The binder covers a mostly helical surface of the UPF0297 protein HMPREF9709_00909, from the Terrabacteria group, along with neighbouring loops. It is an antibody Fv, with residues numbered sequentially along each chain. All structures and binding outcomes here are computed, and none comes from an assay.

Target: MNCDKTSIFDLKVLRQELIMISINEVIKAIEERGYNPTSQLIGYLLSGDPTYITSYKDARKKIAKFSREEVLMAIINGYLGR

Starting design: VH: QVQLQESGPGLVKPSETLSLTCTVSGGSSSGDFDSWGWIRQPPGKGLEWIGSISQSRRTTYNPSLKSRVTISVDTSKNQFSLKMNSMTAADTAVYYCARREVDDDDDDEDGPGGQFQYWGQGTLVTVSS VL: QSALTQPPSVSGAPGQRVAISCTGSSANIDVLIIVHWYQQLPRTAPKLLIYGNDQRPSGVPDRFSGSQSGTSASLVITGLQPEDEADYFCQSVSISRGGQVFGTGTKVTVL

Modelled complex:
């Protein structure tokens, strides 16, 4: 395993990718449970209360691992193609 | 079953800091997403959310008040506290503490949150010189 | 001004149906997000009446119902009883205020 080229930039990119994977899993769980993902995500992001997110398939716990700022940044960067 | 009781001074001088405590009793075991909130109501007016804190100490604040407000919890004493700096006459209100209990293990109770299930009786705080 | 507007008052005779609207000033979002409702009897604390748009906590009679459609939410009381005379508040999140907000409140009078 070659780890001698890992940088802080590479770790930030990996973390952003992991956040996006988690967000997509949360969205899928919300939809599978029959809820509106826009409503639950807006409720969480505006209030800071992760209980707006369904507990189904651990979606609430998955999204709560990150700060709201990290989640919002990942969503915005995803929209912008970054 | 869950009971909440606010305590603190009923009179605060302008520019001073309000300090309130809420004691919770009668609750069952807590999860990380159990939460407490402070809400206030000026006499004859509507309700205003001040802020909330979870069992895991995640805090959220009303942005219009955030610069003056600190909310904290002491889970060993089942106590939830509010400090609000720089009080003015506009801050005269009944102050309520409120609580939500969350069962993360019950998929059937996973409906959307943000509600306040249990409320204290409220305490009137008057800001007057 | 509040981000959630309710009529100041509604009235009905015993047994009648009344409806209370809750309308978001954040009309740029096509859908009101999750709405809760509270009943406040005179000189008492609010009590949770409806959560998650339409869910009743244990102990709330089924004559209380909630709904949400597009830009508004509604609390309906059927079979109006004298003890339903109270103030009613909706609650949701607000984009313009950035957090939890309560509606302006509606006084229900039983004639």
């Amino acid at each position: 395993m070659n780890c001698d080229k890992t940088s802080i930039f590479d770790l930030k990119v990996l973390r952003q990718e992991l956040i996006m994977i988690s967000i997509n899993e949360v969205i899928k769980a919300i939809e599978e449970r029959g809820y509106n993902p826009t409503s639950q995500l807006i409720g969480y992001l505006l209030s800071g209360d992760p209980t707006y997110i369904t507990s189904y398939k651990d979606a609430r716990k998955k999204i709560a691992k990150f700060s709201r700022e990290e989640v919002l940044m990942a969503i915005i960067n995803g929209y912008l193609g970054r | 079953q869950v009971q909440l009781q606010e305590s603190g001074p009923g009179l605060v001088k302008p520019s001073e800091t309000l300090s309130l405590t809420c004691t919770v009793s009668g609750g069952s075991s807590s999860g990380d997403f159990d939460s407490w909130g402070w809400i206030r109501q000026p006499p004859g007016k509507g309700l205003e959310w001040i802020g909330s804190i979870s069992q895991s100490r995640r805090t959220t604040y009303n942005p219009s008040l955030k610069s003056r407000v600190t909310i904290s919890v002491d889970t060993s004493k089942n106590q939830f506290s509010l400090k609000m700096n720089s009080m003015t006459a506009a801050d005269t209100a009944v102050y309520y503490c409120a609580r939500r209990e969350v069962d993360d293990d019950d998929d059937d109770e996973d409906g959307p949150g943000g509600q306040f299930q249990y409320w204290g009786q409220g305490t009137l705080v008057t800001v007057s010189s | 001004q509040s981000a959630l507007t309710q009529p100041p008052s509604v009235s009905g005779a015993p047994g009648q149906r009344v409806a209370i609207s809750c309308t978001g000033s954040s009309a740029n979002i096509d859908v009101l997000i999750i709405v809760h409702w509270y009943q406040q009897l005179p000189r008492t604390a609010p009590k949770l009446l409806i959560y998650g748009n339409d869910q009743r906590p244990s102990g709330v009679p089924d004559r209380f119902s909630g709904s949400q459609s597009g830009t508004s939410a509604s609390l309906v009381i059927t079979g109006l009883q004298p003890e339903d005379e109270a103030d009613y508040f909706c609650q949701s999140v607000s984009i313009s205020r950035g957090g939890q907000v309560f509606g302006t409140g509606t006084k229900v009078t039983v004639l």

Each trial makes substitutions in the parent, the best design so far.

## Trial 1: heavy R58I and R100Q

In CDR-H2, heavy Arg58 rests against target Pro50, while in CDR-H3, heavy Arg100 hydrogen-bonds to target Thr51. Do R58I and R100Q bring a predicted gain in affinity?

Prediction: No, affinity drops sharply. No reliable pose emerges. Losing two positive charges near target Asp49 may hurt, but neither substitution is tested alone.

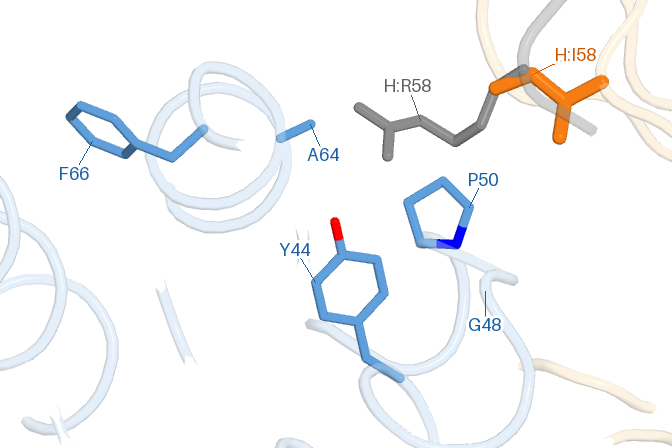
Heavy R58I near target Gly48, Pro50 and Ala64, with the old side chain gray, the new one orange and the target blue. In every panel, a dashed line is a polar contact in that particular model; the text follows the consensus of the predictions, so the two can differ.

## Trial 2: heavy R100K and light I34S

Heavy Arg100 bonds to target Thr51, and light Ile34, in CDR-L1, touches target Ser39, Gln40 and Tyr52. How does the R100K, I34S variant compare with the parent?

Prediction: It falls far short, and its placement is uncertain. Lysine keeps the charge but not arginine's bonding geometry, and serine gives up hydrophobic bulk. Either could be responsible.

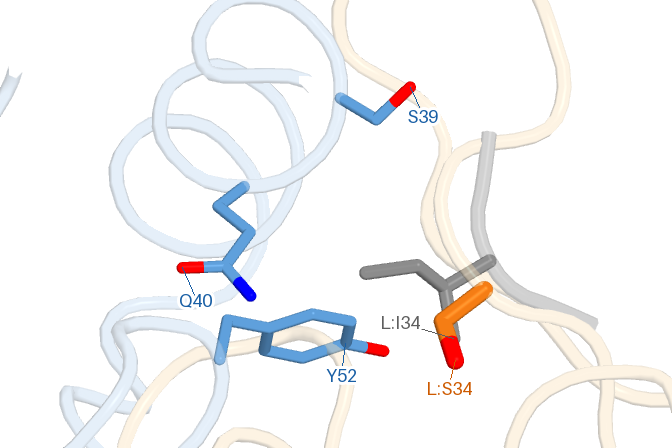
Light I34S, overlaid on the parent's pose, beside target Ser39, Gln40 and Tyr52.

## Trial 3: heavy R58K and light G98L

Heavy Arg58 lies against target Pro50, and light Gly98, in CDR-L3, grazes target Leu46. Would R58K with G98L strengthen the modelled grip?

Prediction: Yes, greatly, and this variant becomes the parent. Light Leu98 packs against target Leu46 and Ser47, plausibly burying greasy surface that glycine cannot. Heavy Lys58 bonds to the target's Gly48 backbone, though it sits near the like-charged Arg68.

The pose shifts, giving heavy Arg100 a salt bridge to target Asp49. The backbones of heavy Asp103 and Asp105 now bond to target Arg60 and Ser55, respectively. The two substitutions share the credit.

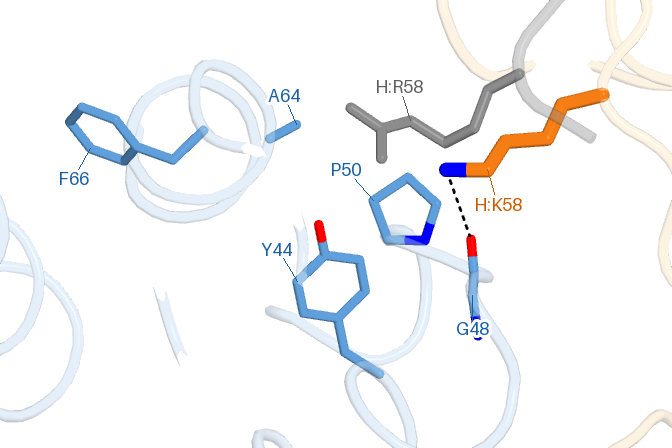
Heavy R58K near target Gly48, Pro50 and Ala64.

## Trial 4: heavy S54L

Heavy Ser54, in CDR-H2, has no lasting contact with the target. What affinity change is expected from S54L?

Prediction: A decrease. Leucine reaches target Pro50, but the binder moves and loses the bonds that heavy Arg100, Asp103 and Asp105 gained in trial 3. The added packing apparently cannot repay that loss.

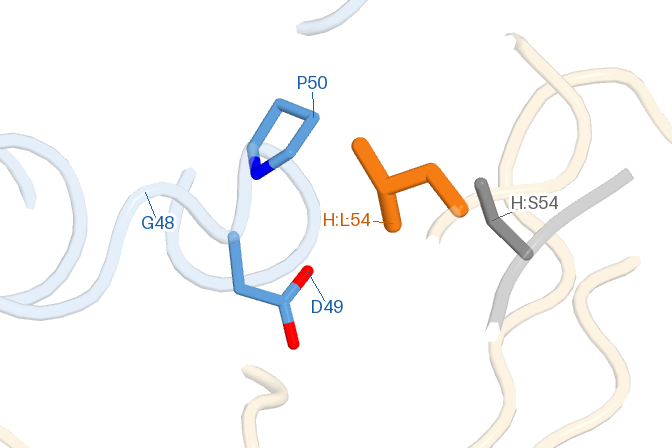
Heavy S54L beside target Gly48, Asp49 and Pro50.

## Trial 5: light I29L and L98Y

The backbone of light Ile29, in CDR-L1, bonds to target Ser39, and light Leu98 covers target Leu46 and Ser47. How does predicted affinity respond to I29L with L98Y?

Prediction: It falls steeply. Leu29 loses contact, Tyr98 only brushes target Leu46 and Arg68, and the same heavy-chain bonds break. The ring may fit poorly, though I29L could equally be responsible.

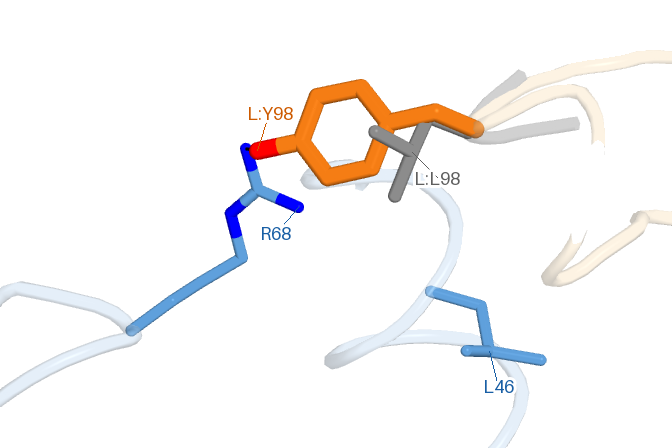
Light L98Y near target Leu46 and Arg68, with the parent overlaid on the new pose.

## Trial 6: heavy S35Y

Heavy Ser35, in CDR-H1, holds no steady target contact. Is S35Y predicted to gain affinity?

Prediction: No, it reduces affinity. Tyrosine bonds to the target's Ser47 backbone and packs against Gly48 and Asp49. Its bulk seems to displace the binder, costing backbone bonds from heavy Asp103, Asp105 and Asp106.

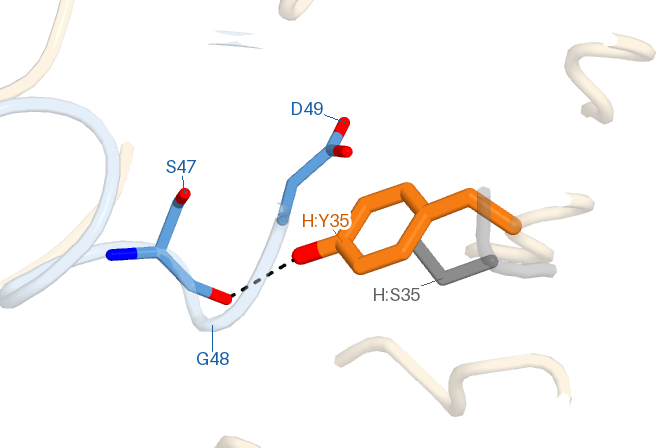
Heavy S35Y by target Ser47, Gly48 and Asp49, with the parent overlaid on the new pose.

## Trial 7: heavy D105E and D106T

In CDR-H3, heavy Asp105 and Asp106 bond through their backbones to target Ser55 and Lys57, with Asp106 near the like-charged target Asp58. How does D105E with D106T measure up to the parent?

Prediction: It trails far behind. Both new residues lose contact as the pose changes. The aspartates may shape the loop in a way that outweighs any repulsion.

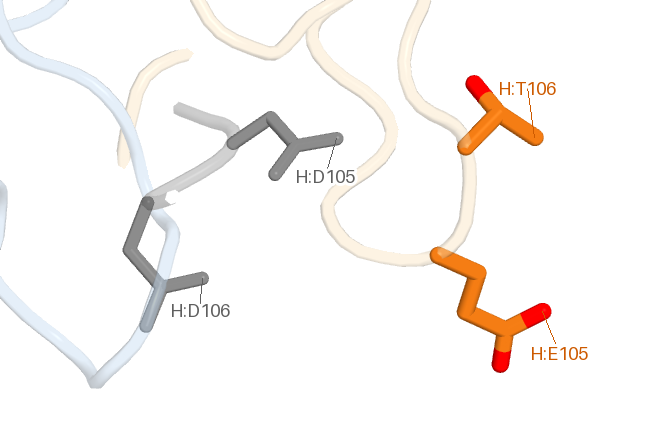
Heavy D105E and D106T, with the parent overlaid on the new pose and no target residue near enough to draw.

## Trial 8: heavy G113P

Heavy Gly113, in CDR-H3, shares a backbone-to-backbone hydrogen bond with target Thr51. Would G113P tighten the computed hold?

Prediction: No, it weakens it greatly. Proline touches target Thr51 and Tyr52, but that bond disappears, along with others in the loop. Proline's rigid ring and missing amide hydrogen are likely causes.

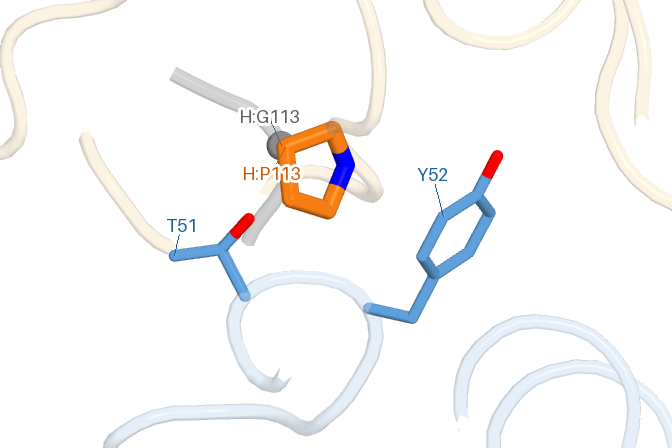
Heavy G113P beside target Thr51 and Tyr52.

## Trial 9: light I95L

Light Ile95, in CDR-L3, nestles against target Ser39, Gly43 and Tyr52. What should I95L do to predicted affinity?

Prediction: Lower it. Leucine only skims Ser39 and Gly43. The two side chains are the same size, so isoleucine's branching near the backbone probably suits this spot better.

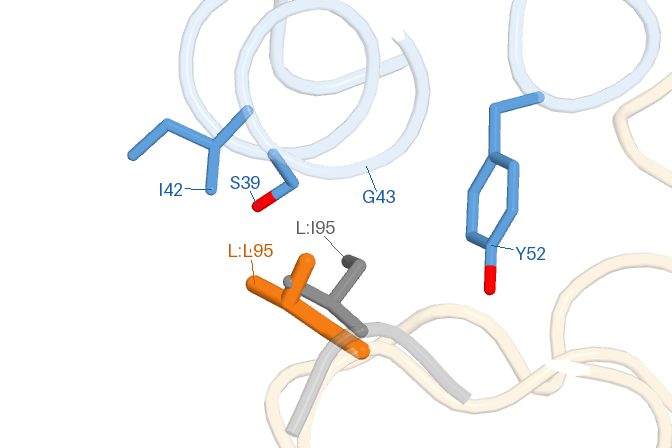
Light I95L among target Ser39, Ile42, Gly43 and Tyr52.

## Trial 10: heavy E109I

Heavy Glu109, in CDR-H3, forms a salt bridge with target Arg60 and hydrogen-bonds to target Arg33, Thr54 and Ser55. Which way does E109I move predicted affinity?

Prediction: It falls a long way. Isoleucine keeps none of these contacts, and the pose changes. A hydrocarbon side chain presumably has little to offer such polar partners.

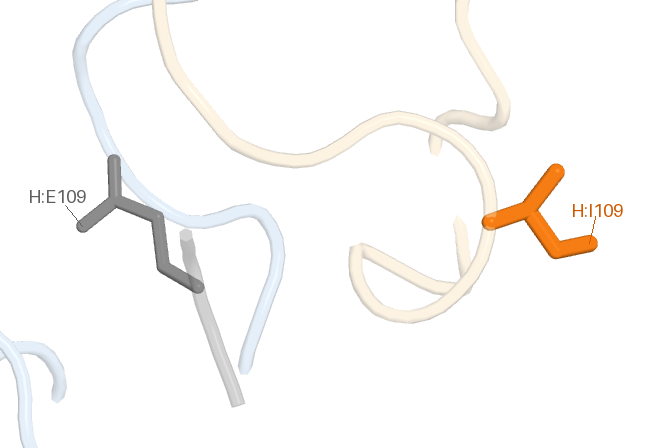
Heavy E109I, with the parent overlaid on the new pose and no target residue within drawing range.

## Trial 11: heavy D104Q and D105N

Heavy Asp104 pairs with target Arg60, and the backbone of heavy Asp105 bonds to target Ser55. Do D104Q and D105N improve computed affinity?

Prediction: No, they cut it sharply. Gln104 just reaches target Lys61, and Asn105 loses contact. Neutral amides probably suit this positive patch poorly, though their separate effects are unknown.

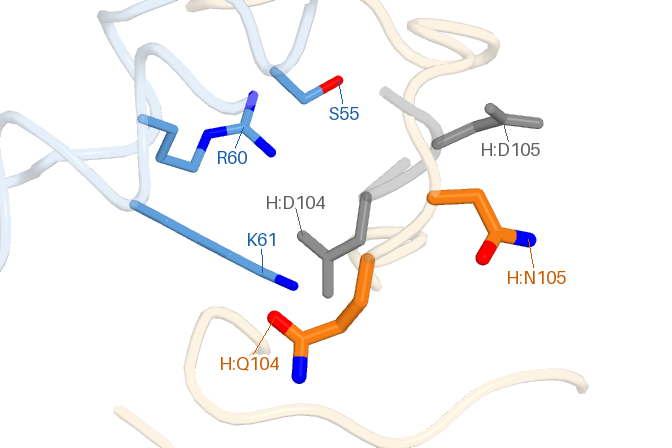
Heavy D104Q and D105N near target Ser55, Arg60 and Lys61.

## Trial 12: heavy F33L

Heavy Phe33, in CDR-H1, packs against target Pro50, Thr51, Arg60, Lys61 and Ala64. How does F33L compare with the parent?

Prediction: It fares much worse, with no trustworthy pose. Leucine is hydrophobic too, but probably cannot span this patch as a flat ring does.

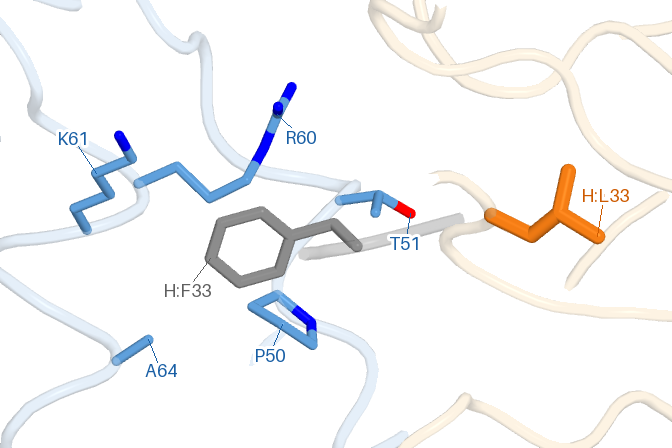
Heavy F33L, overlaid on the parent's pose, among target Pro50, Thr51, Arg60, Lys61 and Ala64.

## Trial 13: heavy D110T

Heavy Asp110, in CDR-H3, pairs with target Arg33 in the starting design but has no stable contact in the parent. Would D110T strengthen the modelled grip?

Prediction: Yes, and this variant becomes the parent. Threonine makes no steady contact either. Elsewhere, heavy Val102 gains packing against target Arg60 and heavy Asp104 a salt bridge to target Lys61, while heavy Phe33 and light Ile95 lose some packing. Removing a charge may help this acidic loop settle, but the contacts leave the cause unclear.

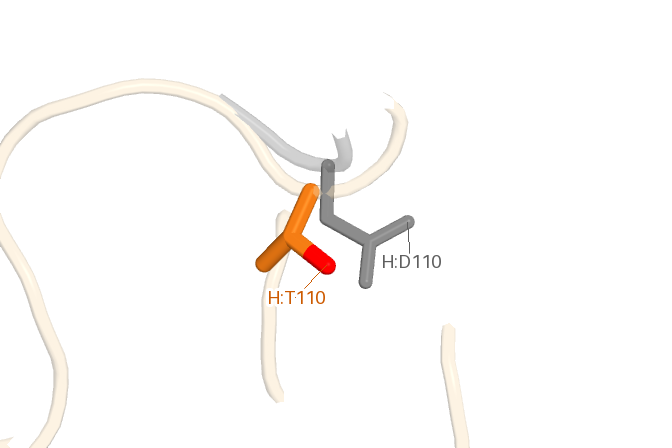
Heavy D110T, with no target residue close enough to show.

## Trial 14: heavy V102Y

Heavy Val102, in CDR-H3, sits against target Thr51 and Arg60. What affinity change is expected from V102Y?

Prediction: A large decrease. The model cannot place the binder with confidence, possibly because tyrosine overfills valine's space.

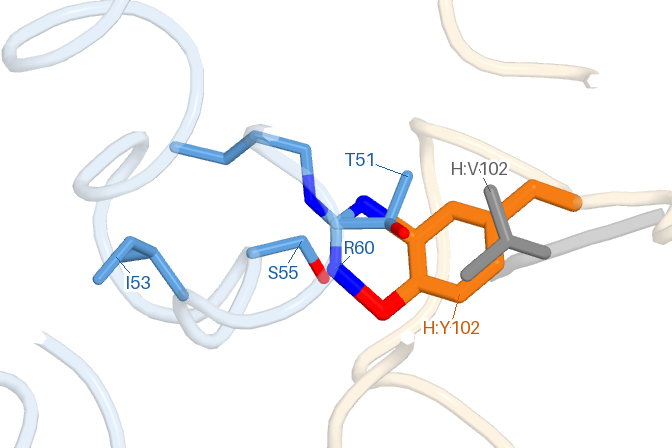
Heavy V102Y near target Thr51, Ile53, Ser55 and Arg60.

## Trial 15: light G99E

The backbone of light Gly99, in CDR-L3, bonds to target Tyr52. What happens to predicted affinity with G99E?

Prediction: It plunges, and no dependable pose remains. Glutamate may crowd the site or disfavor a backbone shape that glycine allows.

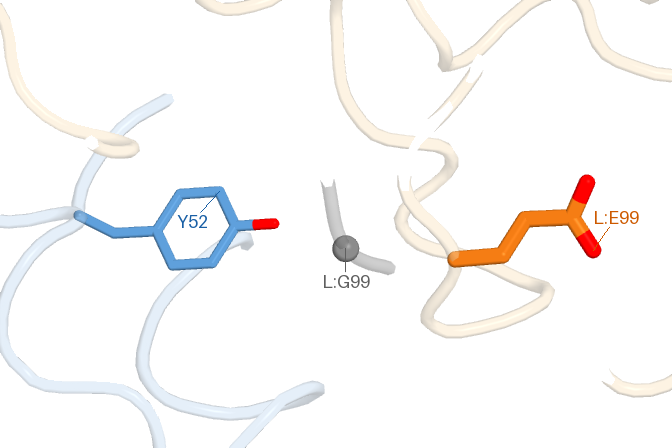
Light G99E beside target Tyr52.

## What the target wants

The best design carries heavy R58K, heavy D110T and light G98L. It is predicted to bind far better than the starting design, with a confidently modelled interface.

Final design: VH: QVQLQESGPGLVKPSETLSLTCTVSGGSSSGDFDSWGWIRQPPGKGLEWIGSISQSRKTTYNPSLKSRVTISVDTSKNQFSLKMNSMTAADTAVYYCARREVDDDDDDETGPGGQFQYWGQGTLVTVSS VL: QSALTQPPSVSGAPGQRVAISCTGSSANIDVLIIVHWYQQLPRTAPKLLIYGNDQRPSGVPDRFSGSQSGTSASLVITGLQPEDEADYFCQSVSISRLGQVFGTGTKVTVL

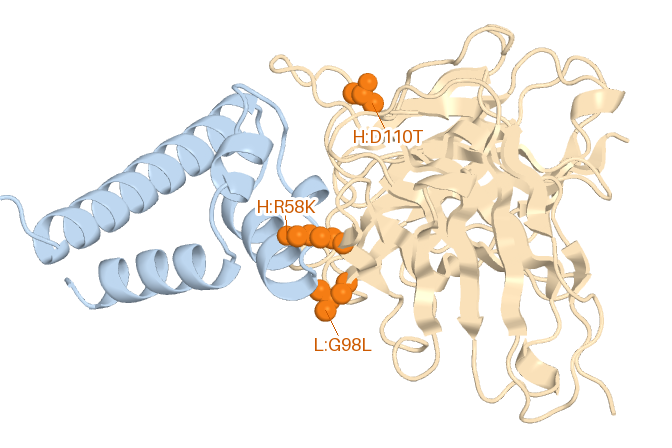
The final complex, with the target pale blue, the binder pale orange and the changed side chains as orange spheres.

The predictions favor an aromatic ring at heavy 33 and a compact valine at heavy 102, both against target Arg60. On the light chain, they favor isoleucine at 95 against target Ser39 and leucine at 98 over target Leu46, although Leu98 arrives together with heavy Lys58.

The favored charges are complementary: heavy Arg100 faces target Asp49, and heavy Asp104 faces target Arg60 and Lys61. Heavy 110 does better with neutral threonine. Heavy 109 prefers glutamate to isoleucine, although in the final model it is heavy Asp108 that bonds to target Arg33, Thr54 and Ser55.

Backbone bonds matter as well, so the predictions favor keeping the aspartates at heavy 103 to 106 and the glycines at heavy 113 and light 99. They argue against added bulk at heavy 35, 54 and 102, and against any new contact that pulls CDR-H3 away from the target's Ser55 to Arg60 stretch.